The starting design is a nanobody directed at inosine-5'-monophosphate dehydrogenase from Euryarchaeota. All structures and binding effects described here come from computation, not from experiment.

Target sequence: MIKKLHAQDIMIQEVYVTSPDDLVAAAKLKMMRCNVGGLPVVDESELVGIITHRDILLAGGEALGLKVGDLMSKDPEVAEKSTPIMNITRIMAEKGYQRIPVVDNGNLVGLVTQSSLIRALAGLDD

Starting nanobody: EVQLVESGGGVVQPGGSLRLSCVASRIDFSKHSMAWYRQTPGNQRDWLATIRTSGRAWYADSVKGRFTVSRDNAKNTVYLQMNSLRPEDTALYYCRDRVSGYWGQGTLVTVSS

The two are predicted to dock like this:
Amino acid sequence: MIKKLHAQDIMIQEVYVTSPDDLVAAAKLKMMRCNVGGLPVVDESELVGIITHRDILLAGGEALGLKVGDLMSKDPEVAEKSTPIMNITRIMAEKGYQRIPVVDNGNLVGLVTQSSLIRALAGLDD
Amino acid sequence: EVQLVESGGGVVQPGGSLRLSCVASRIDFSKHSMAWYRQTPGNQRDWLATIRTSGRAWYADSVKGRFTVSRDNAKNTVYLQMNSLRPEDTALYYCRDRVSGYWGQGTLVTVSS
Repeated sequence: MIKKLHAQDIMIQEVYVTSPDDLVAAAKLKMMRCNVGGLPVVDESELVGIITHRDILLAGGEALGLKVGDLMSKDPEVAEKSTPIMNITRIMAEKGYQRIPVVDNGNLVGLVTQSSLIRALAGLDD
Repeated sequence: EVQLVESGGGVVQPGGSLRLSCVASRIDFSKHSMAWYRQTPGNQRDWLATIRTSGRAWYADSVKGRFTVSRDNAKNTVYLQMNSLRPEDTALYYCRDRVSGYWGQGTLVTVSS
């Protein structure tokens, strides 16, 4: 049962995002307000990067005036809707990632988090 | 099924320039973001640049200001203009279709005196 689950079966579909043209300060505020540690970066629906609170912290206070596109990770690891959750779990464990964007032809359609995986493995549907 | 063919690699002296090409087939190229990577022996492939369908581009810090990615949709081709080349730029260079995830076979760039 669990071995047959795919990204689309467990992903968060209402994903908080930011734009490469937003200020880093605005992205930081959104992370705080939405209680998320990172935001996928979307340009005209295409996933183009990811920015995390750790990225902002490591860059220092002067980074707040930069554009998100200047600070974001520009080659993020992604999953497809059909990617088996076991592949995603391995990527997270090996690379230390807490979140993997899910794409459909390059467009952001969801997000898998460690919490998403833990809930699925524990059989928690609600 | 997707076919990506890189060319333009060769031997060049430090400070020199090369222009790499990647011709794509069996895709609707005008709707695909494309990327360039490079790989040295024993290491993972390093991302260098991405170019969107609009022509907007992003670069790794290590090549920003020296490399320029561009595309010609009429020729189904993405380019990497490499200027001010250094010995550490020696690598096998790959293009990648970001929609399909398919890789080319690579073209070798050697920067040495």

Residues are numbered sequentially along each chain, not by an antibody scheme. The nanobody sits against an acidic surface of strands and loops. In CDR2, Arg52 forms salt bridges with the target's Asp43 and Glu46, Arg56 pairs with its Asp21 and Asp43, and Trp58 covers its Pro20, Val48, Met72 and Lys74. Ser33 in CDR1 and Arg98 in CDR3 also reach target Glu46, while Val99 rests on target Asn105. From the framework, Tyr37 and Trp47 meet the target around Lys74 and Asp75.

Each step mutates the current lead, the best design so far, and is judged against it.

## Step 1: Position 33

The binder's Ser33 hydrogen-bonds to target Glu46. What does S33E do?

It is predicted to weaken binding greatly, and no reliable pose emerges. A carboxylate placed beside Glu46 probably repels it.

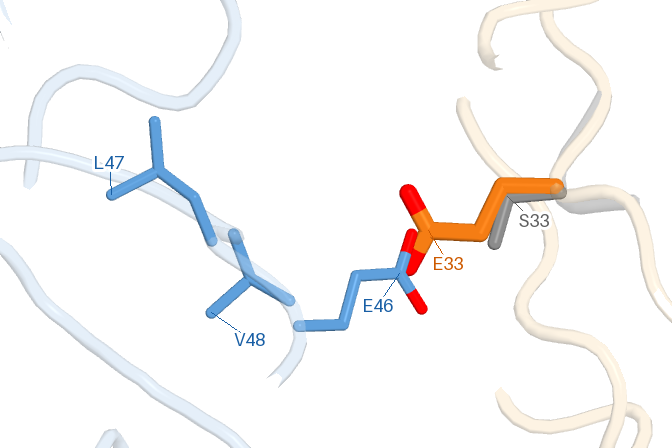
S33E is overlaid on the earlier pose near Glu46, Leu47 and Val48, with the old side chain gray, the new one orange and target residues blue. Each close-up shows one of several predicted models, with close polar atoms joined by dashes; the description keeps to bonds found in a majority of the models.

## Step 2: Positions 58 and 59

Trp58 lies on the target's Pro20, Val48, Met72 and Lys74, while Tyr59 only grazes Lys74. How does W58M+Y59L fare?

The result is a large predicted loss, with no dependable pose. Flexible methionine may cover this patch less well than a flat ring, though either mutation could be responsible.

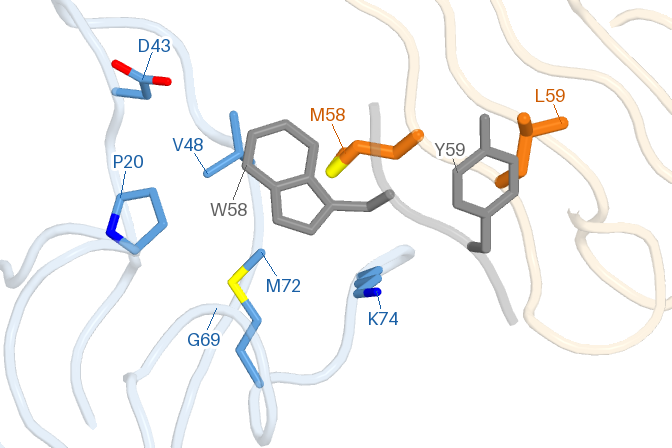
W58M+Y59L is shown with target Pro20, Val48, Met72 and Lys74.

## Step 3: Positions 33 and 58

S33R+W58I replaces both the serine bonded to target Glu46 and the tryptophan over the Val48 patch. What follows?

This variant is expected to be a much weaker binder, and its placement is uncertain. Arginine might crowd the site or isoleucine might underfill the patch, but the effects cannot be separated.

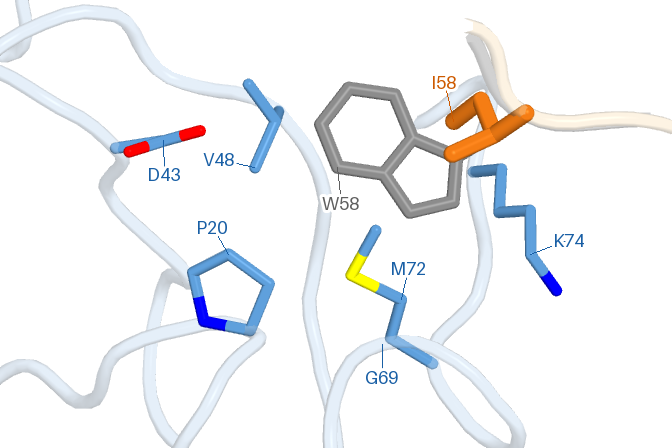
W58I is overlaid on the earlier pose near target Pro20, Val48 and Met72.

## Step 4: Positions 57 and 101

Neither Ala57 nor Gly101 keeps steady contact with the target. Does A57I+G101R matter?

It brings a predicted gain and becomes the current lead. Arg101 forms a salt bridge with target Glu80, Ile57 makes no lasting contact, and Arg56 stops packing on target Pro20. The charge pair is a tempting explanation, but this step alone cannot assign the credit.

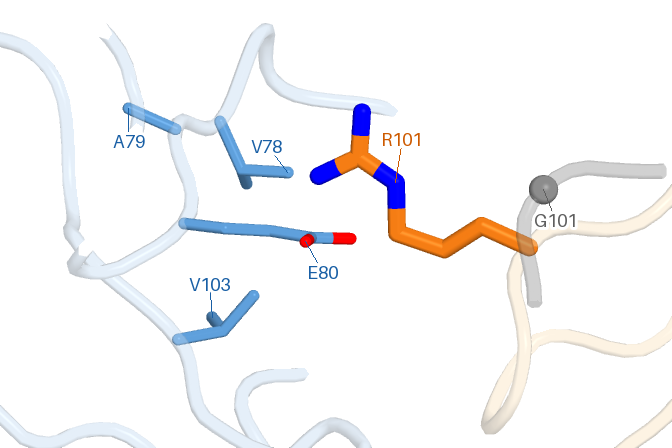
G101R is shown with target Val78, Glu80 and Val103.

## Step 5: Position 53

The binder's Thr53 has no stable target contact. What is the effect of T53L?

It is predicted to destabilize the complex severely, leaving no credible pose. Contacts do not explain this, although leucine might disturb the shape of CDR2.

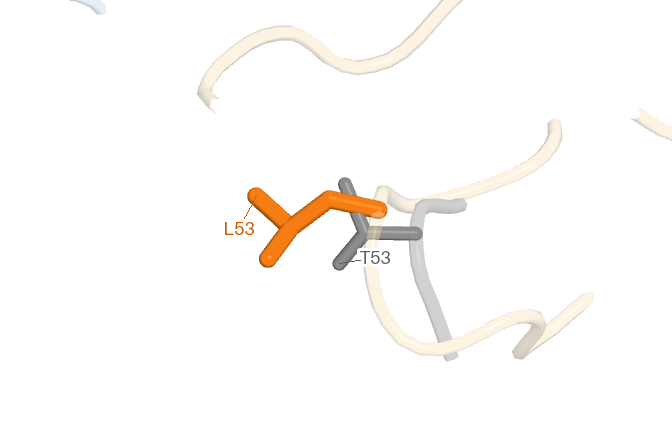
T53L is shown with no target residue close enough to draw.

## Step 6: Position 58

What happens when W58F shrinks the ring lying on the target's Pro20, Val48, Met72 and Lys74?

The variant is predicted to bind far more weakly and finds no settled pose. In this lead, the interface may depend on tryptophan's larger surface.

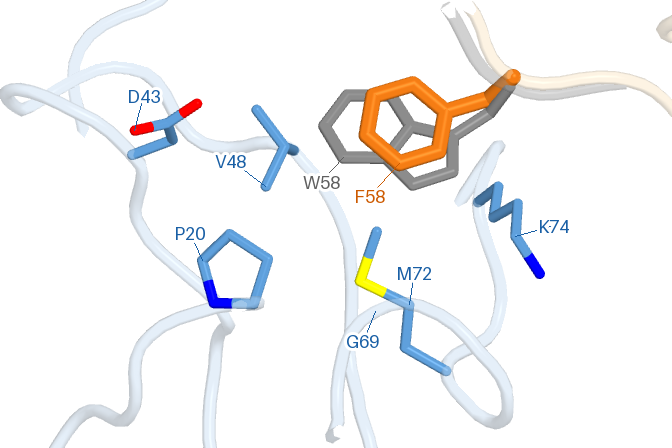
W58F is overlaid on the earlier pose near target Pro20, Val48, Met72 and Lys74.

## Step 7: Positions 52 and 58

Arg52 pairs with the target's Asp43 and Glu46 and touches Val48, which Trp58 also covers. How does R52L+W58F compare?

A large loss is predicted, with the pose unresolved. W58F alone did the same, so we learn only that Leu52 does not compensate.

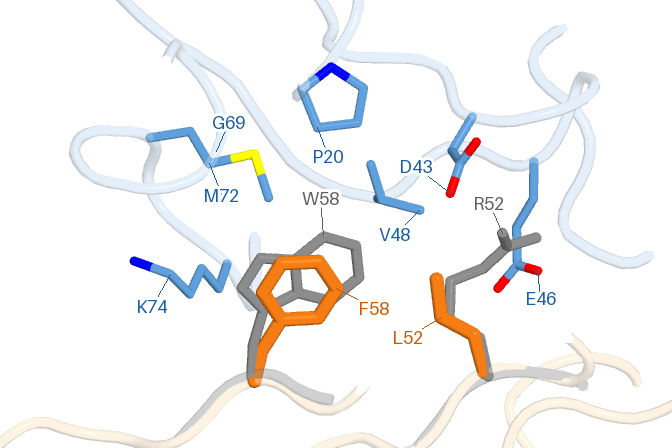
R52L+W58F is overlaid on the earlier pose near target Asp43, Glu46 and Val48.

## Step 8: Position 101

Arg101 packs against target Glu80 and forms a salt bridge with it. What does R101K change?

It is predicted to weaken binding sharply, and no trustworthy pose remains. Lysine keeps the positive charge, so the earlier contacts offer no clear reason.

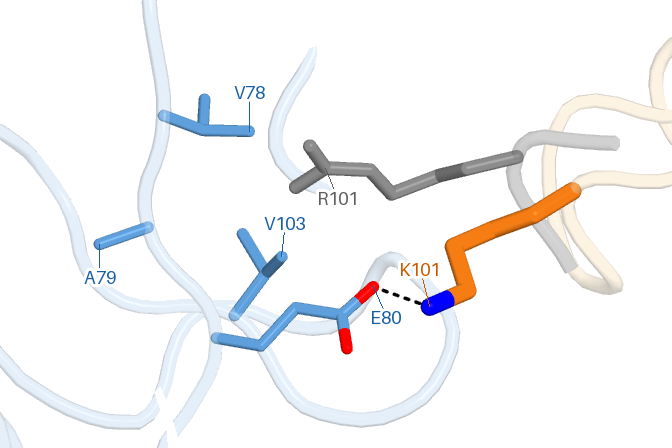
R101K is shown with target Val78, Glu80 and Val103.

## Step 9: Position 101

R101G removes the side chain that pairs with target Glu80. How does the design respond?

Predicted binding is essentially unchanged, and the current lead stays. Gly101 makes no steady contact, so the salt bridge appears dispensable and its loss cannot explain the lysine result. The gain in step 4 may therefore owe more to Ile57, perhaps through the conformation of CDR2.

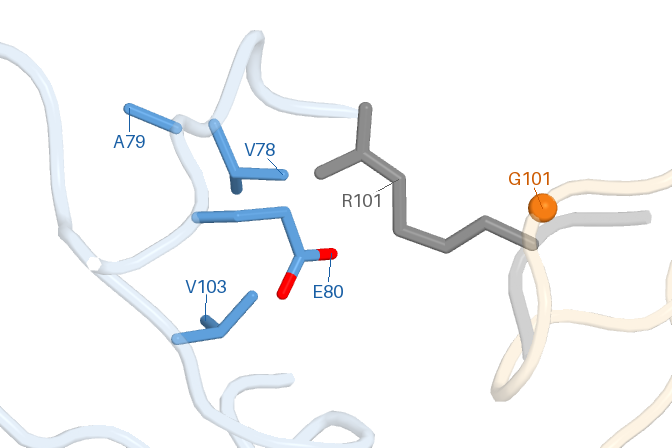
R101G is shown with target Val78, Glu80 and Val103.

## Step 10: Position 52

R52Y puts a neutral ring in place of the arginine that pairs with target Asp43 and Glu46 and touches Val48. What is the outcome?

The variant is predicted to bind much more tightly and becomes the current lead. Tyr52 packs on Glu46 and Val48. The binder's Thr53 and Ser54 gain hydrogen bonds to Glu46 and Asp43, respectively, although Arg56 loses its bridge to Asp43. The ring probably seats well on the strand, letting its small polar neighbors satisfy the carboxylates.

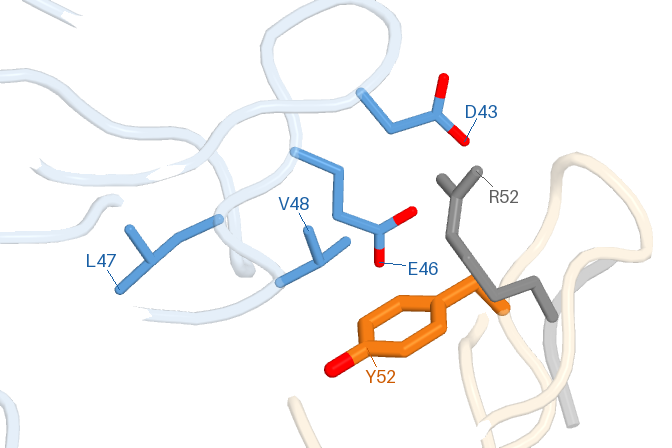
R52Y is shown with target Asp43, Glu46 and Val48.

## Step 11: Positions 52 and 58

Tyr52 rests on target Glu46 and Val48. Trp58 covers its usual patch and now hydrogen-bonds to the backbone of target Gly69. What does Y52R+W58Y do?

It gives a large predicted loss and no convincing pose. Undoing the helpful tyrosine at 52 may be enough to explain this, so Tyr58 cannot be judged separately.

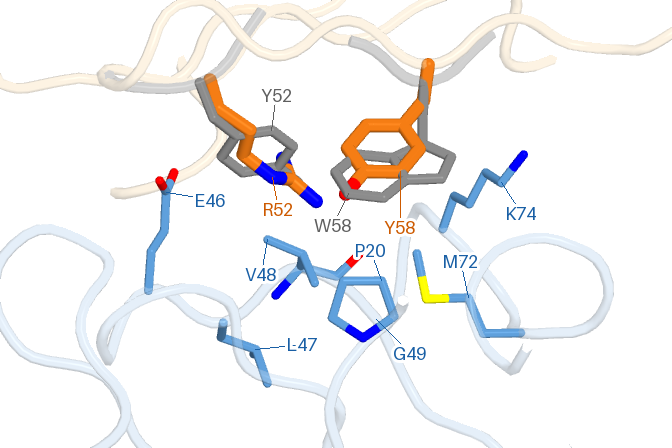
Y52R+W58Y is shown with target Pro20, Glu46, Val48 and Met72.

## Step 12: Position 52

How does Y52M, which exchanges the ring on target Glu46 and Val48 for a flexible chain, affect the complex?

It is predicted to destabilize it greatly. Met52 touches the same residues, and some packing is gained elsewhere. However, Ser54 loses its bond to target Asp43, and Trp58 loses both its Val48 contact and its bond to Gly69. Tyrosine's rigid shape seems to help position the rest of the loop.

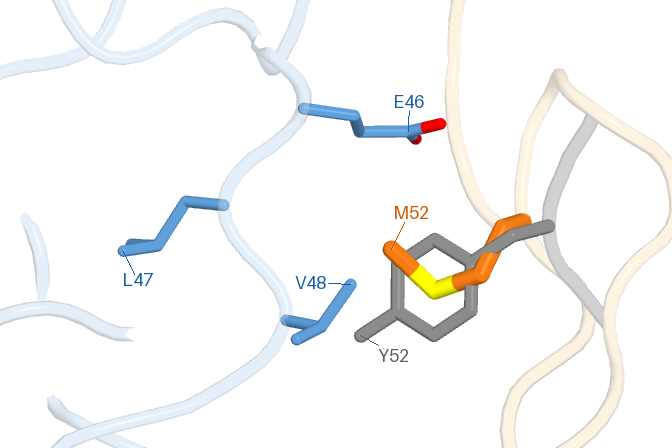
Y52M is shown with target Glu46, Leu47 and Val48.

## Step 13: Positions 58 and 98

Trp58 covers the Val48 patch and bonds to target Gly69, while Arg98 pairs with target Glu46 and bonds to the Leu47 backbone. What comes of W58F+R98K?

The pair is predicted to strengthen binding and is carried into the current lead. Phe58 covers the same patch without the Gly69 bond, and Lys98 pairs with target Asp75 instead of Glu46. Thr53 gains packing on Glu46 and Arg56 regains Asp43, while Ser33 loses its hydrogen bond. Since W58F was a predicted loss in step 6, its effect apparently depends on context, perhaps Tyr52 or Lys98. Neither mutation can claim this gain alone.

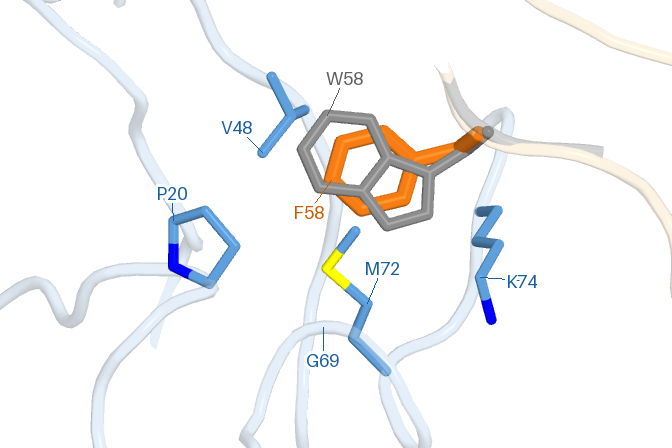
W58F is shown with target Pro20, Val48, Gly69, Met72 and Lys74.

## Step 14: Positions 54 and 59

Ser54 hydrogen-bonds to target Asp43, and Tyr59 brushes target Lys74. What is expected of S54N+Y59F?

This is expected to be a far weaker binder, without a well-defined pose. Asparagine may fit poorly beside Asp43, though the missing Tyr59 hydroxyl could also matter.

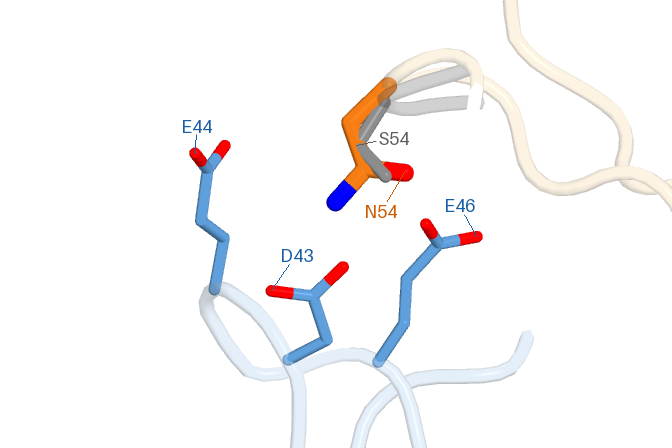
S54N is overlaid on the earlier pose near target Asp43, Glu44 and Glu46.

## Step 15: Positions 52 and 56

Tyr52 lies against target Glu46 and Val48, and Arg56 bridges target Asp21 and Asp43. Where does Y52H+R56K leave the design?

The predicted loss is large, and no firm pose is found. Histidine offers less packing surface and lysine may span the aspartates less readily, so either could contribute.

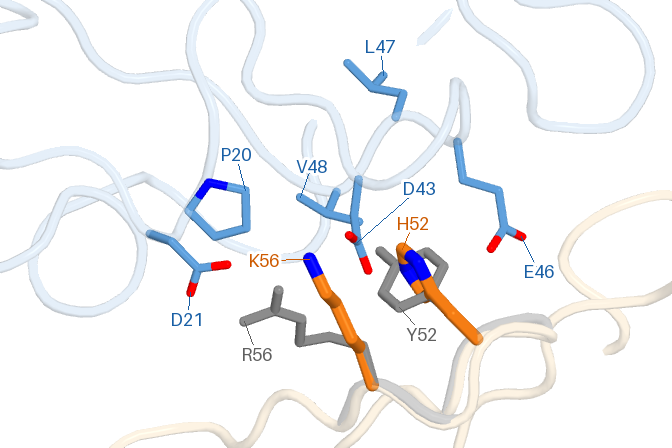
Y52H+R56K is overlaid on the earlier pose near target Asp21, Asp43, Glu46 and Val48.

## Step 16: Positions 33 and 53

Ser33 now only skims target Glu46, whereas Thr53 packs on it and hydrogen-bonds to it through side chain and backbone. What does S33I+T53R do?

Predicted binding stays about level, so the current lead is kept. Arg53 retains the backbone bond and packing, forms a salt bridge with Glu46, and bonds to target Asn107 and the Asn105 backbone. Ile33 makes only glancing contact, and Ser54 loses its bond to Asp43. These gains and losses may cancel.

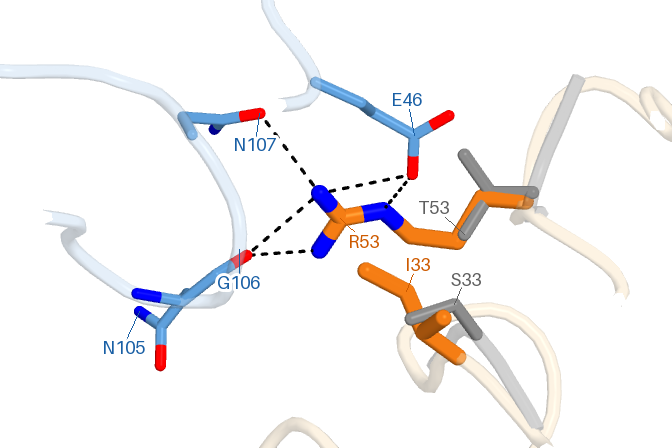
S33I+T53R is shown with target Glu46, Asn105, Gly106 and Asn107.

## Step 17: Positions 56 and 59

Arg56 pairs with target Asp21 and Asp43, while Tyr59 sits at the edge of target Lys74. How does R56N+Y59V perform?

It is predicted to bind much more weakly, with no reliable placement. Short, neutral asparagine cannot form those salt bridges, a plausible cause, though Val59 may share the blame.

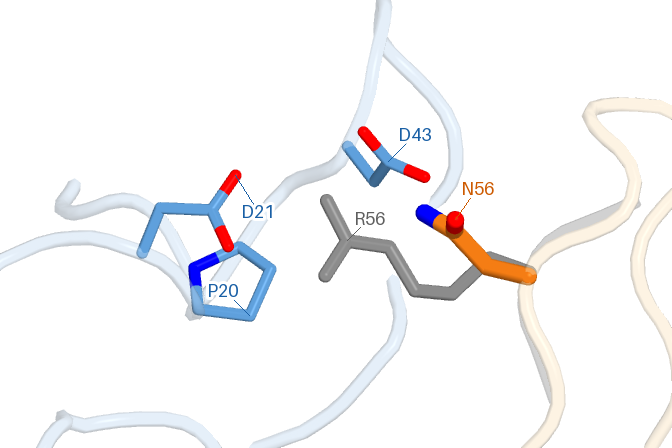
R56N is overlaid on the earlier pose near target Pro20, Asp21 and Asp43.

## Step 18: Position 52

Y52R returns the starting residue to the position where tyrosine meets target Glu46 and Val48. What happens in this setting?

The mutation is predicted to weaken binding heavily, and the pose becomes uncertain. As in step 10, aromatic packing appears to suit this spot better than a complementary charge.

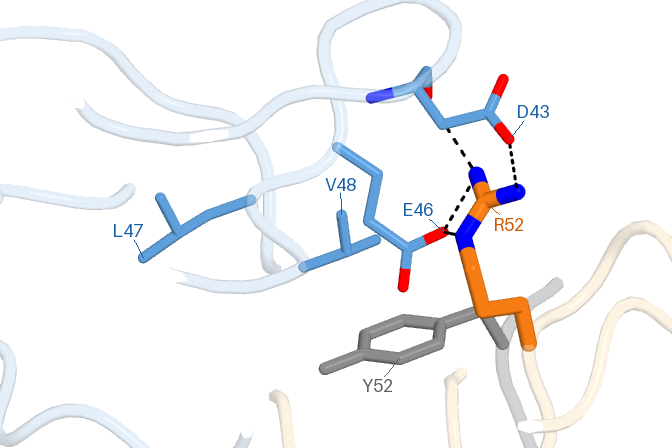
Y52R is shown with target Asp43, Glu46, Leu47 and Val48.

## What the target wants

The best design is the lead from step 13, carrying R52Y+A57I+W58F+R98K+G101R. It has a confidently modelled interface and is expected to be a much stronger binder than the start.

Final nanobody: EVQLVESGGGVVQPGGSLRLSCVASRIDFSKHSMAWYRQTPGNQRDWLATIYTSGRIFYADSVKGRFTVSRDNAKNTVYLQMNSLRPEDTALYYCRDKVSRYWGQGTLVTVSS

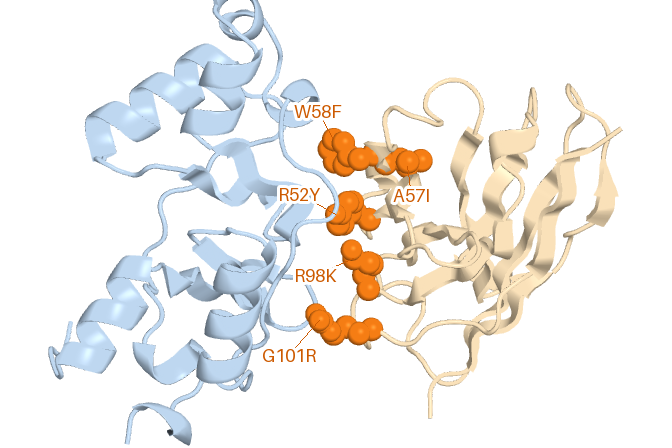
The final complex shows the target in pale blue, the binder in pale orange and the mutated side chains as orange spheres.

The predictions favor an interface built on CDR2. The clearest preference is for tyrosine at binder position 52, against target Glu46 and Val48. Position 58 favors an aromatic ring over target Pro20, Val48, Met72 and Lys74, with phenylalanine succeeding only alongside Tyr52 and Lys98. Small hydroxyl residues at 53 and 54 serve target Glu46 and Asp43, though arginine at 53 is tolerated together with Ile33. Arg56 supplies a long positive side chain for target Asp21 and Asp43.

Outside CDR2, Lys98, Tyr37 and Trp47 gather around target Asp75, and Val99 rests on target Asn105, although none was tested alone. Ile57 seems worth keeping despite making no steady contact, whereas Arg101 appears optional and is not among the final contacts.

The predictions argue against glutamate at 33, leucine at 53, lysine at 101, and arginine or methionine at 52. Changes at 56 and 59 also call for caution, though they were tried only in pairs. Even on this acidic surface, the predictions favor well-fitted rings and a few well-placed polar groups over simply adding salt bridges.